Shaping a nanobody against an Acidithrix ferrooxidans monooxygenase

The starting design is a nanobody (VHH) that sits with its CDR3 loop and part of its framework against the antibiotic biosynthesis monooxygenase of Acidithrix ferrooxidans, possibly one domain of the protein. All structures and outcomes here come from computation, not from experiment.

Target sequence: MAIKVLFEFKLNENAIDQGKKKLSEILVDTRAFDGCVSVEVVADLKDATHYVLLETWRSKEHYFAYGKWRAGDGATDLGTFFSAPPAISLFEITDI

Starting nanobody: QVQLVETGGGLVQPGGSLRLSCAASGFTISDYVMGWARQVPGKGLEWVSYINKEGSTEYQDSVKGRFTISRDNAKSTVYLQMNSLKPEDTAVYYCATSEEEYEIKNFGASWGQGTQVTVSS

This is the structural model for those sequences.
Amino acid sequence: MAIKVLFEFKLNENAIDQGKKKLSEILVDTRAFDGCVSVEVVADLKDATHYVLLETWRSKEHYFAYGKWRAGDGATDLGTFFSAPPAISLFEITDI
Amino acid sequence: QVQLVETGGGLVQPGGSLRLSCAASGFTISDYVMGWARQVPGKGLEWVSYINKEGSTEYQDSVKGRFTISRDNAKSTVYLQMNSLKPEDTAVYYCATSEEEYEIKNFGASWGQGTQVTVSS
Repeated sequence: MAIKVLFEFKLNENAIDQGKKKLSEILVDTRAFDGCVSVEVVADLKDATHYVLLETWRSKEHYFAYGKWRAGDGATDLGTFFSAPPAISLFEITDI
Repeated sequence: QVQLVETGGGLVQPGGSLRLSCAASGFTISDYVMGWARQVPGKGLEWVSYINKEGSTEYQDSVKGRFTISRDNAKSTVYLQMNSLKPEDTAVYYCATSEEEYEIKNFGASWGQGTQVTVSS
């Protein structure tokens, strides 16, 4: 069952452009990863440091495989650009 | 609801020690991976340590041999013993819980609000 994932984070104020560039580079592999349907990057209209990735994955299991890869061989330095720990939420897609 | 509250931060001289505590509520900590990360001024967020459901631990290279993670399931509390502290350890320290170990490293965990540790003369 396909899922929606929200990955919310705040970039350091002095590294917004660097963080966005790093994210763009990282998302090449994310979008190519088995089970990734789409990734949208949105910015908070009231807080230029606040971003959300709106991700759709073919299944929860595909998303977990991606997360495991990022914790090992696919690791990145994206976290060095965060001003606080990110928040991740997983959602079932409904037919409402 | 899951809540994590960190305490024990403060000002300490280089070479000193601190013990951080993380009080957990809303879940049974022995059923989850528990861990720590830190926000280093100017460097961003980096993982520090975790303890898995079986009690196995892992540490970031820069803290190995100096930091020890432990837990007390009866008190629903996780600890980080920090010895031989260096100025580089200055950070806001966050407690974390997750289902899987990799979530501590890729910041997919649930996090507390943080406690400041300052290592300075």

Residues are numbered sequentially along each chain, not by an antibody scheme. In CDR3, Tyr102 lies on the target's helical Gly67, Lys68 and Ala71, Asn106 hydrogen-bonds to that glycine's backbone, and Phe107 rests on target Gly79 and Pro86. In the framework, Gln39 and Leu45 hydrogen-bond to the backbones of target Phe82 and Gly79 respectively, while Leu45, Tyr94 and Trp111 gather around target Pro85. Each variant is made from, and compared with, the best design so far, called the parent sequence.

1. What does Y102F+G108H do to the starting design? Predicted affinity is about the same, so the parent sequence stays. Phe102 keeps the tyrosine's contacts and adds target Phe64. His108 reaches target Phe7 and Ile88 and hydrogen-bonds to target Tyr63, where glycine only grazed Ile88. The nanobody's Phe107 loses target Gly79, however, which may offset these gains.

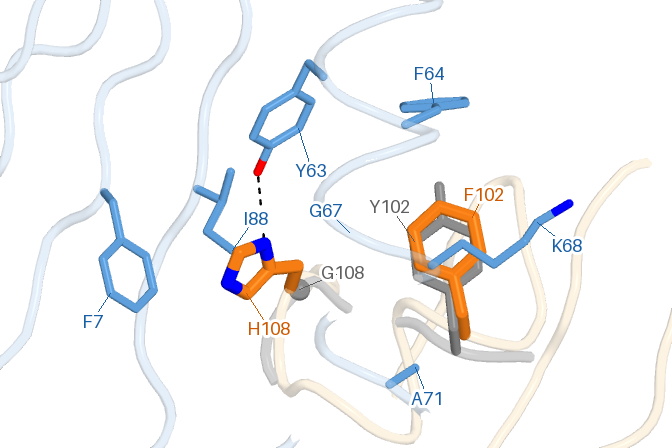
Y102F+G108H near target Phe7, Tyr63, Phe64 and Ile88, with old side chains gray, new ones orange and target residues blue. Only one of the repeated predictions is pictured each time, with dashes for its possible hydrogen bonds; the text follows the consensus of the predictions, so the two can differ.

2. How does Y102V+G108T compare? It is predicted to weaken binding, and the nanobody has no reliable placement. Valine is probably too short to cover the target helix as Tyr102 does, though threonine may also strain the loop where glycine was.

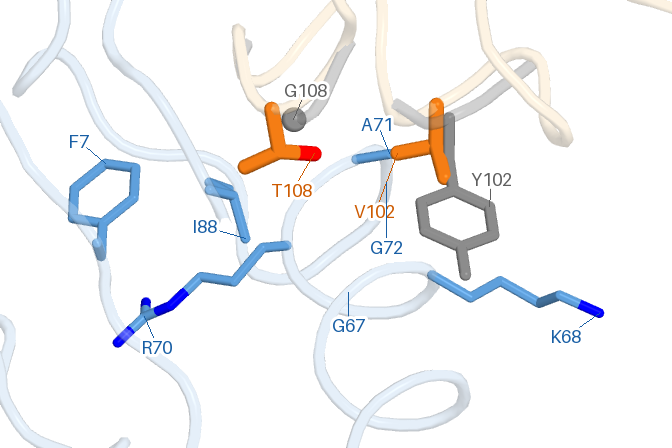
Y102V+G108T laid onto the parent's pose, near target Gly67, Lys68, Ala71 and Ile88.

3. What follows from Y102L+F107L+G108Y? This variant is predicted to bind worse. Two aromatic rings that contact the target become leucines, and a bulky ring replaces glycine. With the binding geometry uncertain, no single swap can be blamed.

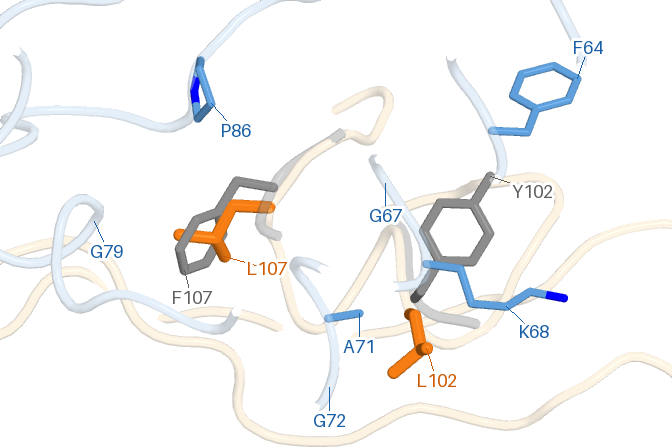
Y102L and F107L laid onto the parent's pose, near target Gly67, Ala71, Gly79 and Pro86.

4. And Y102G+N106S+G108L? Predicted affinity is lower, with no dependable model of the complex. Gly102 has no side chain to lay on the helix, and Ser106 may be too short to keep asparagine's hydrogen bond to target Gly67.

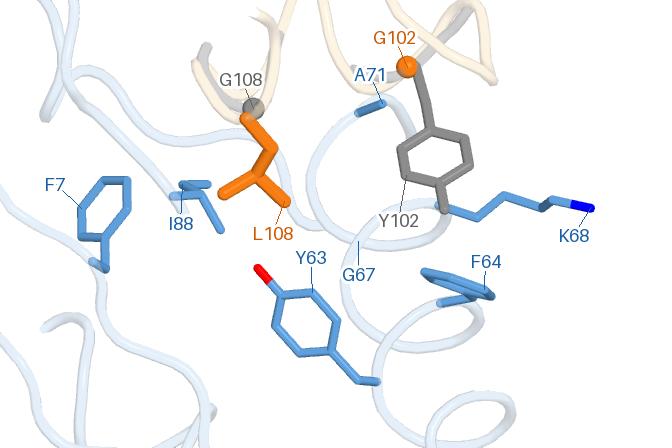
Y102G and G108L laid onto the parent's pose, near target Phe7, Gly67, Ala71 and Ile88.

5. What is the effect of Y102H+F107Y+G108L? The swaps are predicted to destabilize the complex, and its arrangement is unclear. His102 and Tyr107 are still rings, but their polar groups may suit the largely nonpolar contacts less well. Leu108 could also contribute.

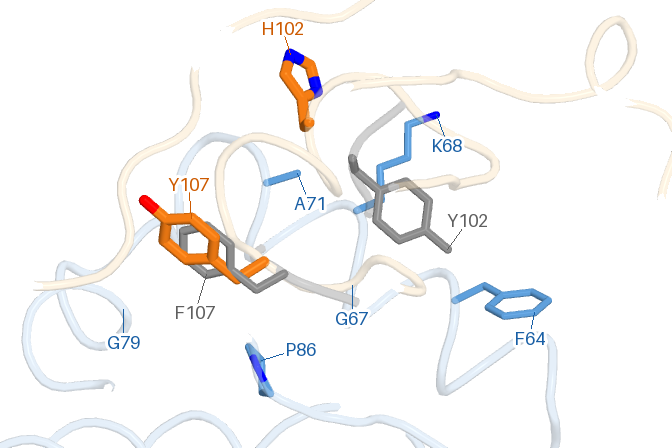
Y102H and F107Y near target Gly67, Ala71, Gly79 and Pro86.

6. Where does Y102H+K105E+N106D lead? It is predicted to impair binding and leaves the pose in doubt. Lys105 has no steady contact to lose, but aspartate cannot donate a side-chain hydrogen bond as Asn106 can, and His102 offers a smaller ring than tyrosine.

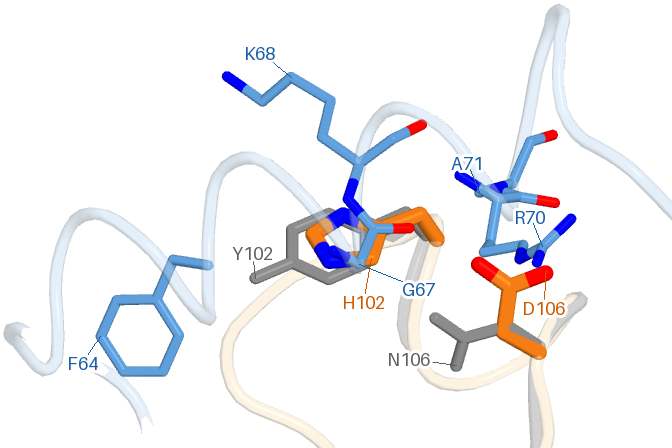
Y102H and N106D laid onto the parent's pose, near target Gly67, Lys68, Arg70 and Ala71.

7. What happens with K105V+F107W? Predicted binding is essentially unchanged, and the starting design remains the parent sequence. Val105 finds target Ala71, a small nonpolar partner that lysine does not engage. Trp107 keeps target Pro86 but loses Gly79, so gain and loss may cancel.

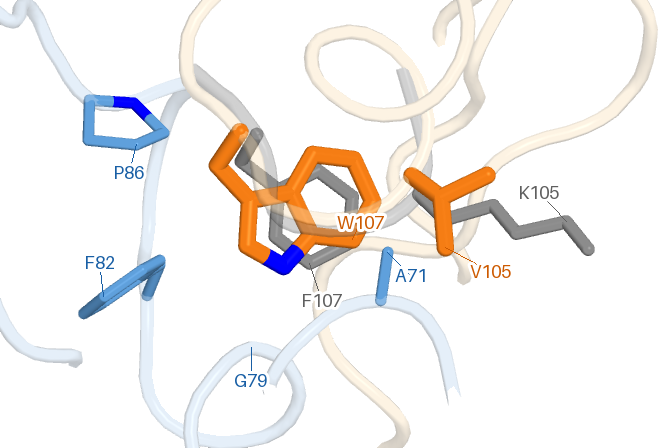
K105V+F107W near target Ala71, Gly79, Phe82 and Pro86.

8. How does E54G+Y102F+N106W fare? It is predicted to strengthen binding and becomes the parent sequence. Trp106 trades asparagine's hydrogen bond for broad contact with target Tyr63, Tyr66, Gly67, Arg70 and Ala71. A glycine in a helix leaves room for a flat ring, which plausibly explains the fit. Phe102 adds target Phe64, as do the nanobody's Glu100 and Glu103, and its Glu99 forms a salt bridge with target Lys60.

In the framework, Leu45 loses its hydrogen bond and Gln39 its contact with target Ser83. Position 54, in CDR2, has no steady contact before or after. Trp106 is the likeliest contributor, but it is not tested alone.

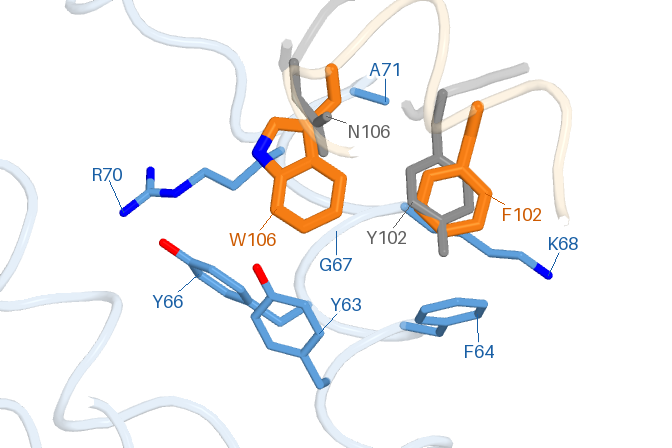
Y102F and N106W near target Tyr63, Phe64, Tyr66, Gly67, Arg70 and Ala71.

9. What does S98A+K105I do? Predicted affinity is much higher, and both swaps are carried forward. Ile105 settles on target Ala71, which the nanobody's Phe102 gives up, and its Glu100 gains a salt bridge with target Lys68. Neither serine nor alanine at 98 touches the target steadily. These modest changes do not fully explain so large a gain, and a better-shaped loop may contribute.

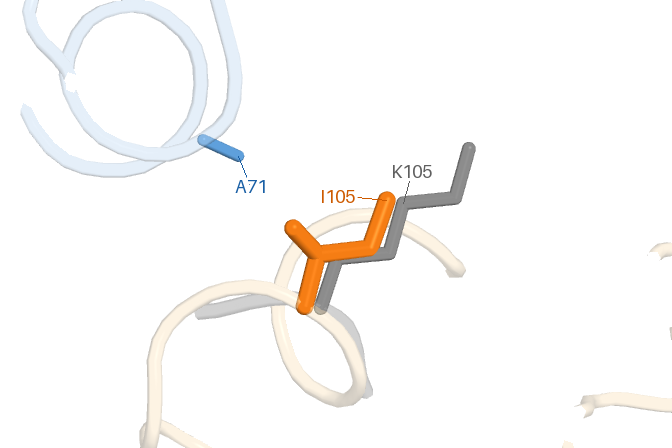
K105I beside target Ala71.

10. What comes of E103L+G108H? The pair is predicted to weaken binding. His108 meets target Phe7 and Ile88, and the nanobody's Trp111 gains a hydrogen bond to the backbone of target Pro86. But Leu103 only brushes target Phe64, where glutamate made fuller contact, Trp106 loses target Ala71, and Phe107 loses target Gly79 and Phe82. As in variant 1, His108 and Phe107 seem to sit uneasily together.

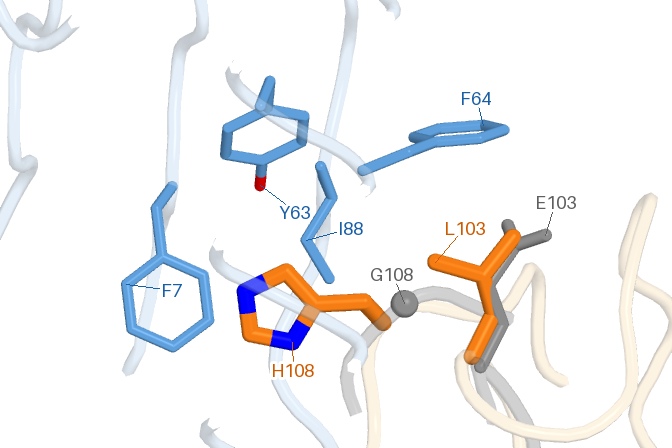
E103L+G108H near target Phe7, Tyr63, Phe64 and Ile88.

11. How about E100N+W106T+F107A? This variant is predicted to bind far worse, with no credible docking. Neutral Asn100 cannot form the salt bridge with target Lys68, and two large rings vanish. Threonine seems much too small to cover tryptophan's stretch of helix.

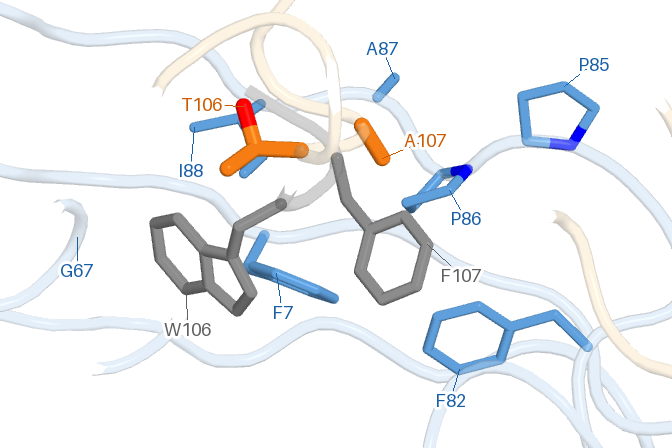
W106T and F107A laid onto the parent's pose, near target Gly67, Phe82, Pro85 and Pro86.

12. What results from E99H+G108S? It is predicted to destabilize the complex severely, leaving the orientation unresolved. Histidine lacks the negative charge that pairs Glu99 with target Lys60. That is a plausible cause, although serine in place of Gly108 may also disturb the loop.

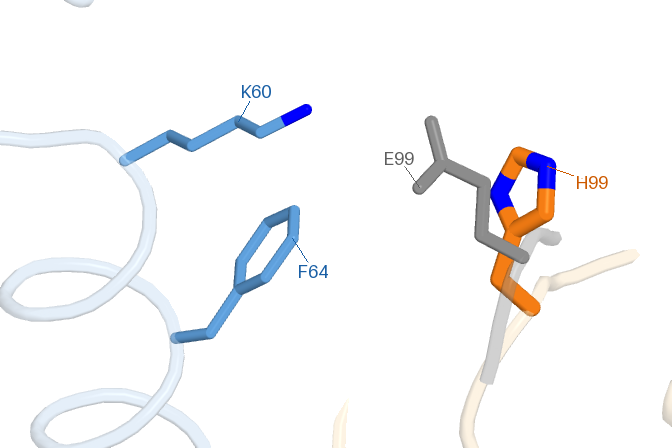
E99H near target Lys60 and Phe64.

13. What does E103L+F107L+G108H give? It is predicted to improve binding and becomes the parent sequence. Leu103 rests on target Phe64 and His108 on target Phe7 and Ile88, while Leu107 only skims target Pro86 and Ile88. Framework Leu45 and Trp111 hydrogen-bond to the backbones of target Gly79 and Pro86, though Glu100 loses its salt bridge and Trp106 loses target Ala71.

Only F107L separates this from variant 10, so it makes the difference in this setting. Leucine contacts less than phenylalanine did, which suggests that it helps by letting its neighbors settle.

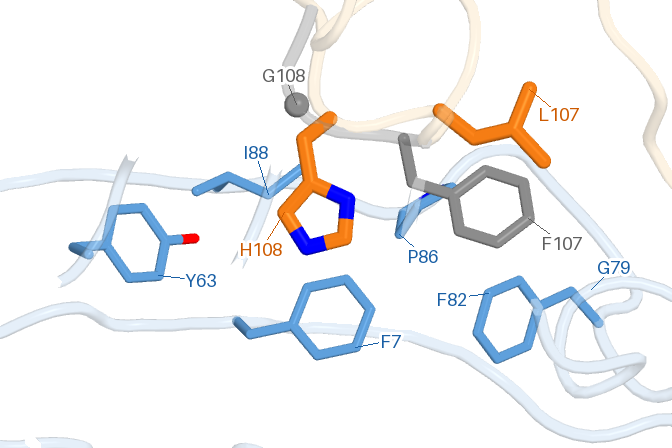
F107L and G108H near target Phe7, Gly79, Phe82, Pro86 and Ile88.

14. How does E99I+F102Q turn out? Predicted affinity is far lower, and no trustworthy pose emerges. Isoleucine cannot pair with the charge of target Lys60, and flexible, polar glutamine replaces the ring lying on target Phe64, Gly67 and Lys68. Either loss could matter.

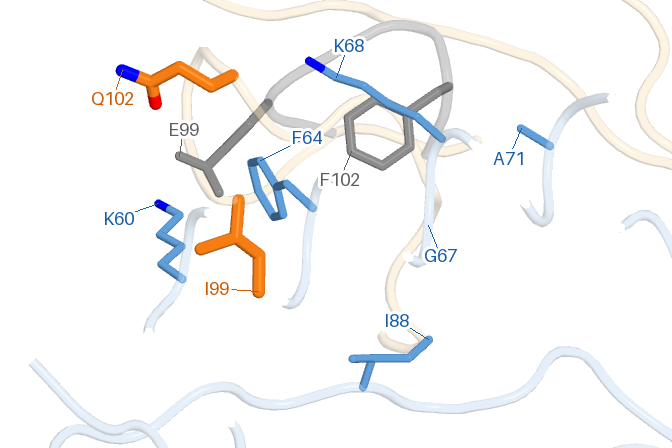
E99I+F102Q laid onto the parent's pose, near target Lys60, Phe64, Gly67 and Lys68.

15. What about F102Q+L107F+H108G? It is predicted to impair binding greatly, and the placement is uncertain. Glycine gives up histidine's reach to target Phe7 and Ile88. Yet Phe107 with Gly108 served in earlier parents, so suspicion falls mainly on the lost ring at 102.

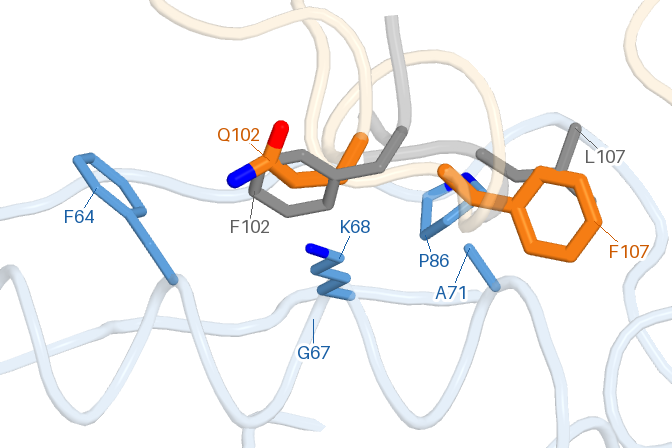
F102Q and L107F near target Phe64, Gly67, Lys68 and Pro86.

16. What is the outcome of G54D+F102Y+W106F? The variant is predicted to bind much worse. Tyr102 keeps the phenylalanine's contacts and even adds a hydrogen bond to the backbone of target Phe64, while Asp54 stays out of steady contact. The smaller Phe106 holds target Tyr66, Gly67 and Arg70 but loses Tyr63. That may matter, though the contacts alone hardly explain the size of the drop.

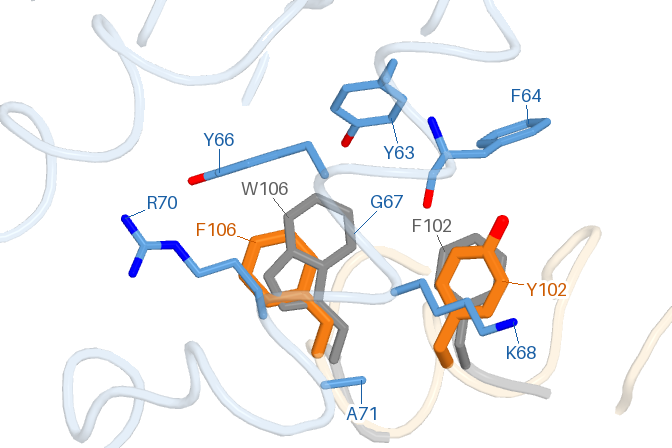
F102Y and W106F near target Tyr63, Phe64, Tyr66, Gly67 and Arg70.

17. What does E100D+F102Y change? It is predicted to weaken binding sharply. The shorter Asp100 scarcely reaches target Phe64, and Tyr102 slides off target Phe64 and Gly67 toward Ala71, keeping Lys68. The nanobody's Glu99 now touches target Phe64 but loses its salt bridge with Lys60. Two conservative swaps thus appear to shift the loop's grip on the helix.

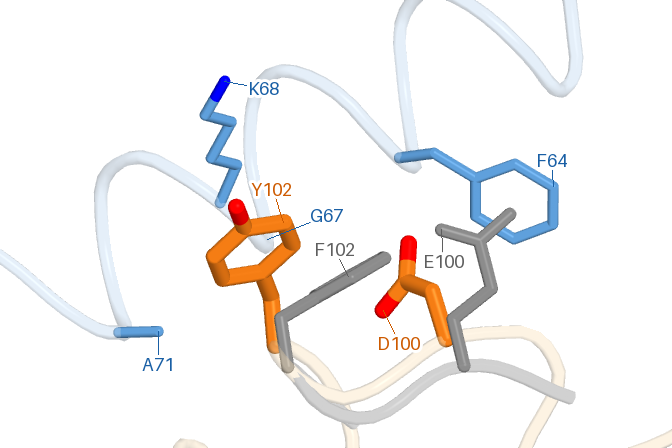
E100D+F102Y near target Phe64, Gly67, Lys68 and Ala71.

18. How does I105P+W106F+H108G perform? Predicted affinity is much lower, with no well-defined complex. The side chains contacting target Ala71, Tyr63 and Phe7 all shrink or disappear, and proline may also distort the loop's backbone.

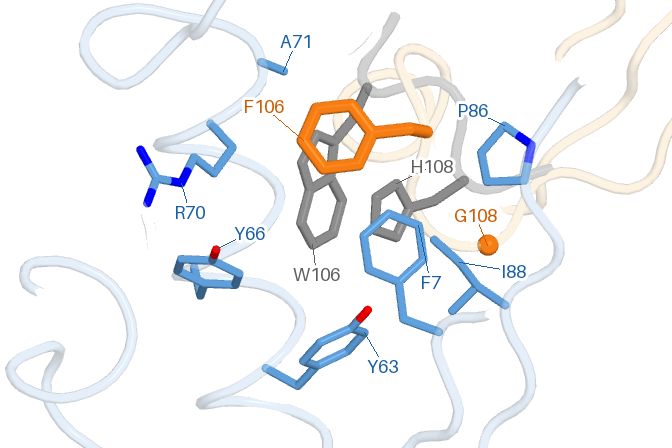
W106F and H108G near target Phe7, Tyr63, Tyr66, Arg70 and Ile88.

19. What happens with L103G+I105A+W106F? These swaps are predicted to destabilize the complex greatly, and the pose is again unreliable. All three trim nonpolar side chains that lie along the target helix, probably leaving too little surface to bury.

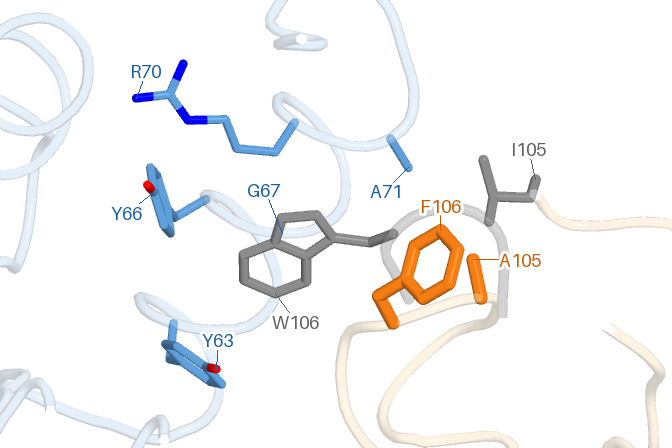
I105A and W106F laid onto the parent's pose, near target Tyr63, Tyr66, Gly67, Arg70 and Ala71.

The best design overall is variant 13, which carries E54G+S98A+Y102F+E103L+K105I+N106W+F107L+G108H. It is predicted to bind far better than the starting design, and its interface is modelled with confidence.

Final nanobody: QVQLVETGGGLVQPGGSLRLSCAASGFTISDYVMGWARQVPGKGLEWVSYINKGGSTEYQDSVKGRFTISRDNAKSTVYLQMNSLKPEDTAVYYCATAEEEFLIIWLHASWGQGTQVTVSS

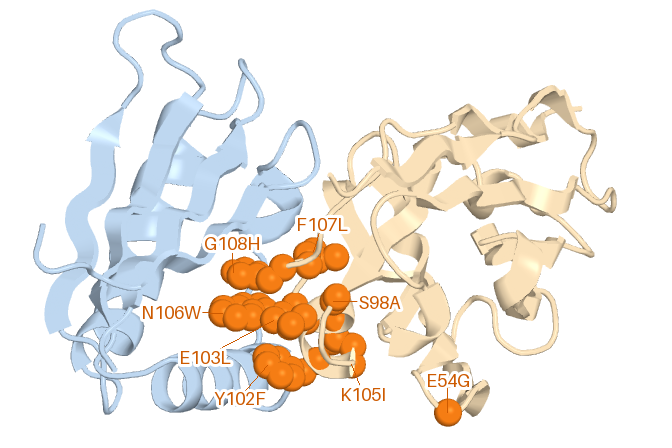
The final complex, with the target pale blue, the nanobody pale orange and side chains that differ from the start as orange spheres.

The predictions favor a binder that covers the target helix from Lys60 to Ala71 with rings and nonpolar side chains. That means tryptophan at 106 across target Tyr63, Tyr66, Gly67 and Arg70, phenylalanine at 102 on target Phe64, Gly67 and Lys68, and isoleucine at 105 on target Ala71. Glu99 supplies a negative charge for target Lys60, while Glu100 and Leu103 reach target Phe64. His108 suits the target's strand residues Phe7 and Ile88, and is favored when leucine sits at 107. Framework Gln39, Leu45, Tyr94 and Trp111 hold the target from Gly79 to Pro86 through hydrogen bonds to its backbone and packing around Pro85.

The predictions argue against small or polar replacements for the ring at 102, shrinking Trp106, removing the charge at 99, and keeping Phe107 beside His108. Because the swaps come in groups, most of these preferences remain inferences about the individual positions.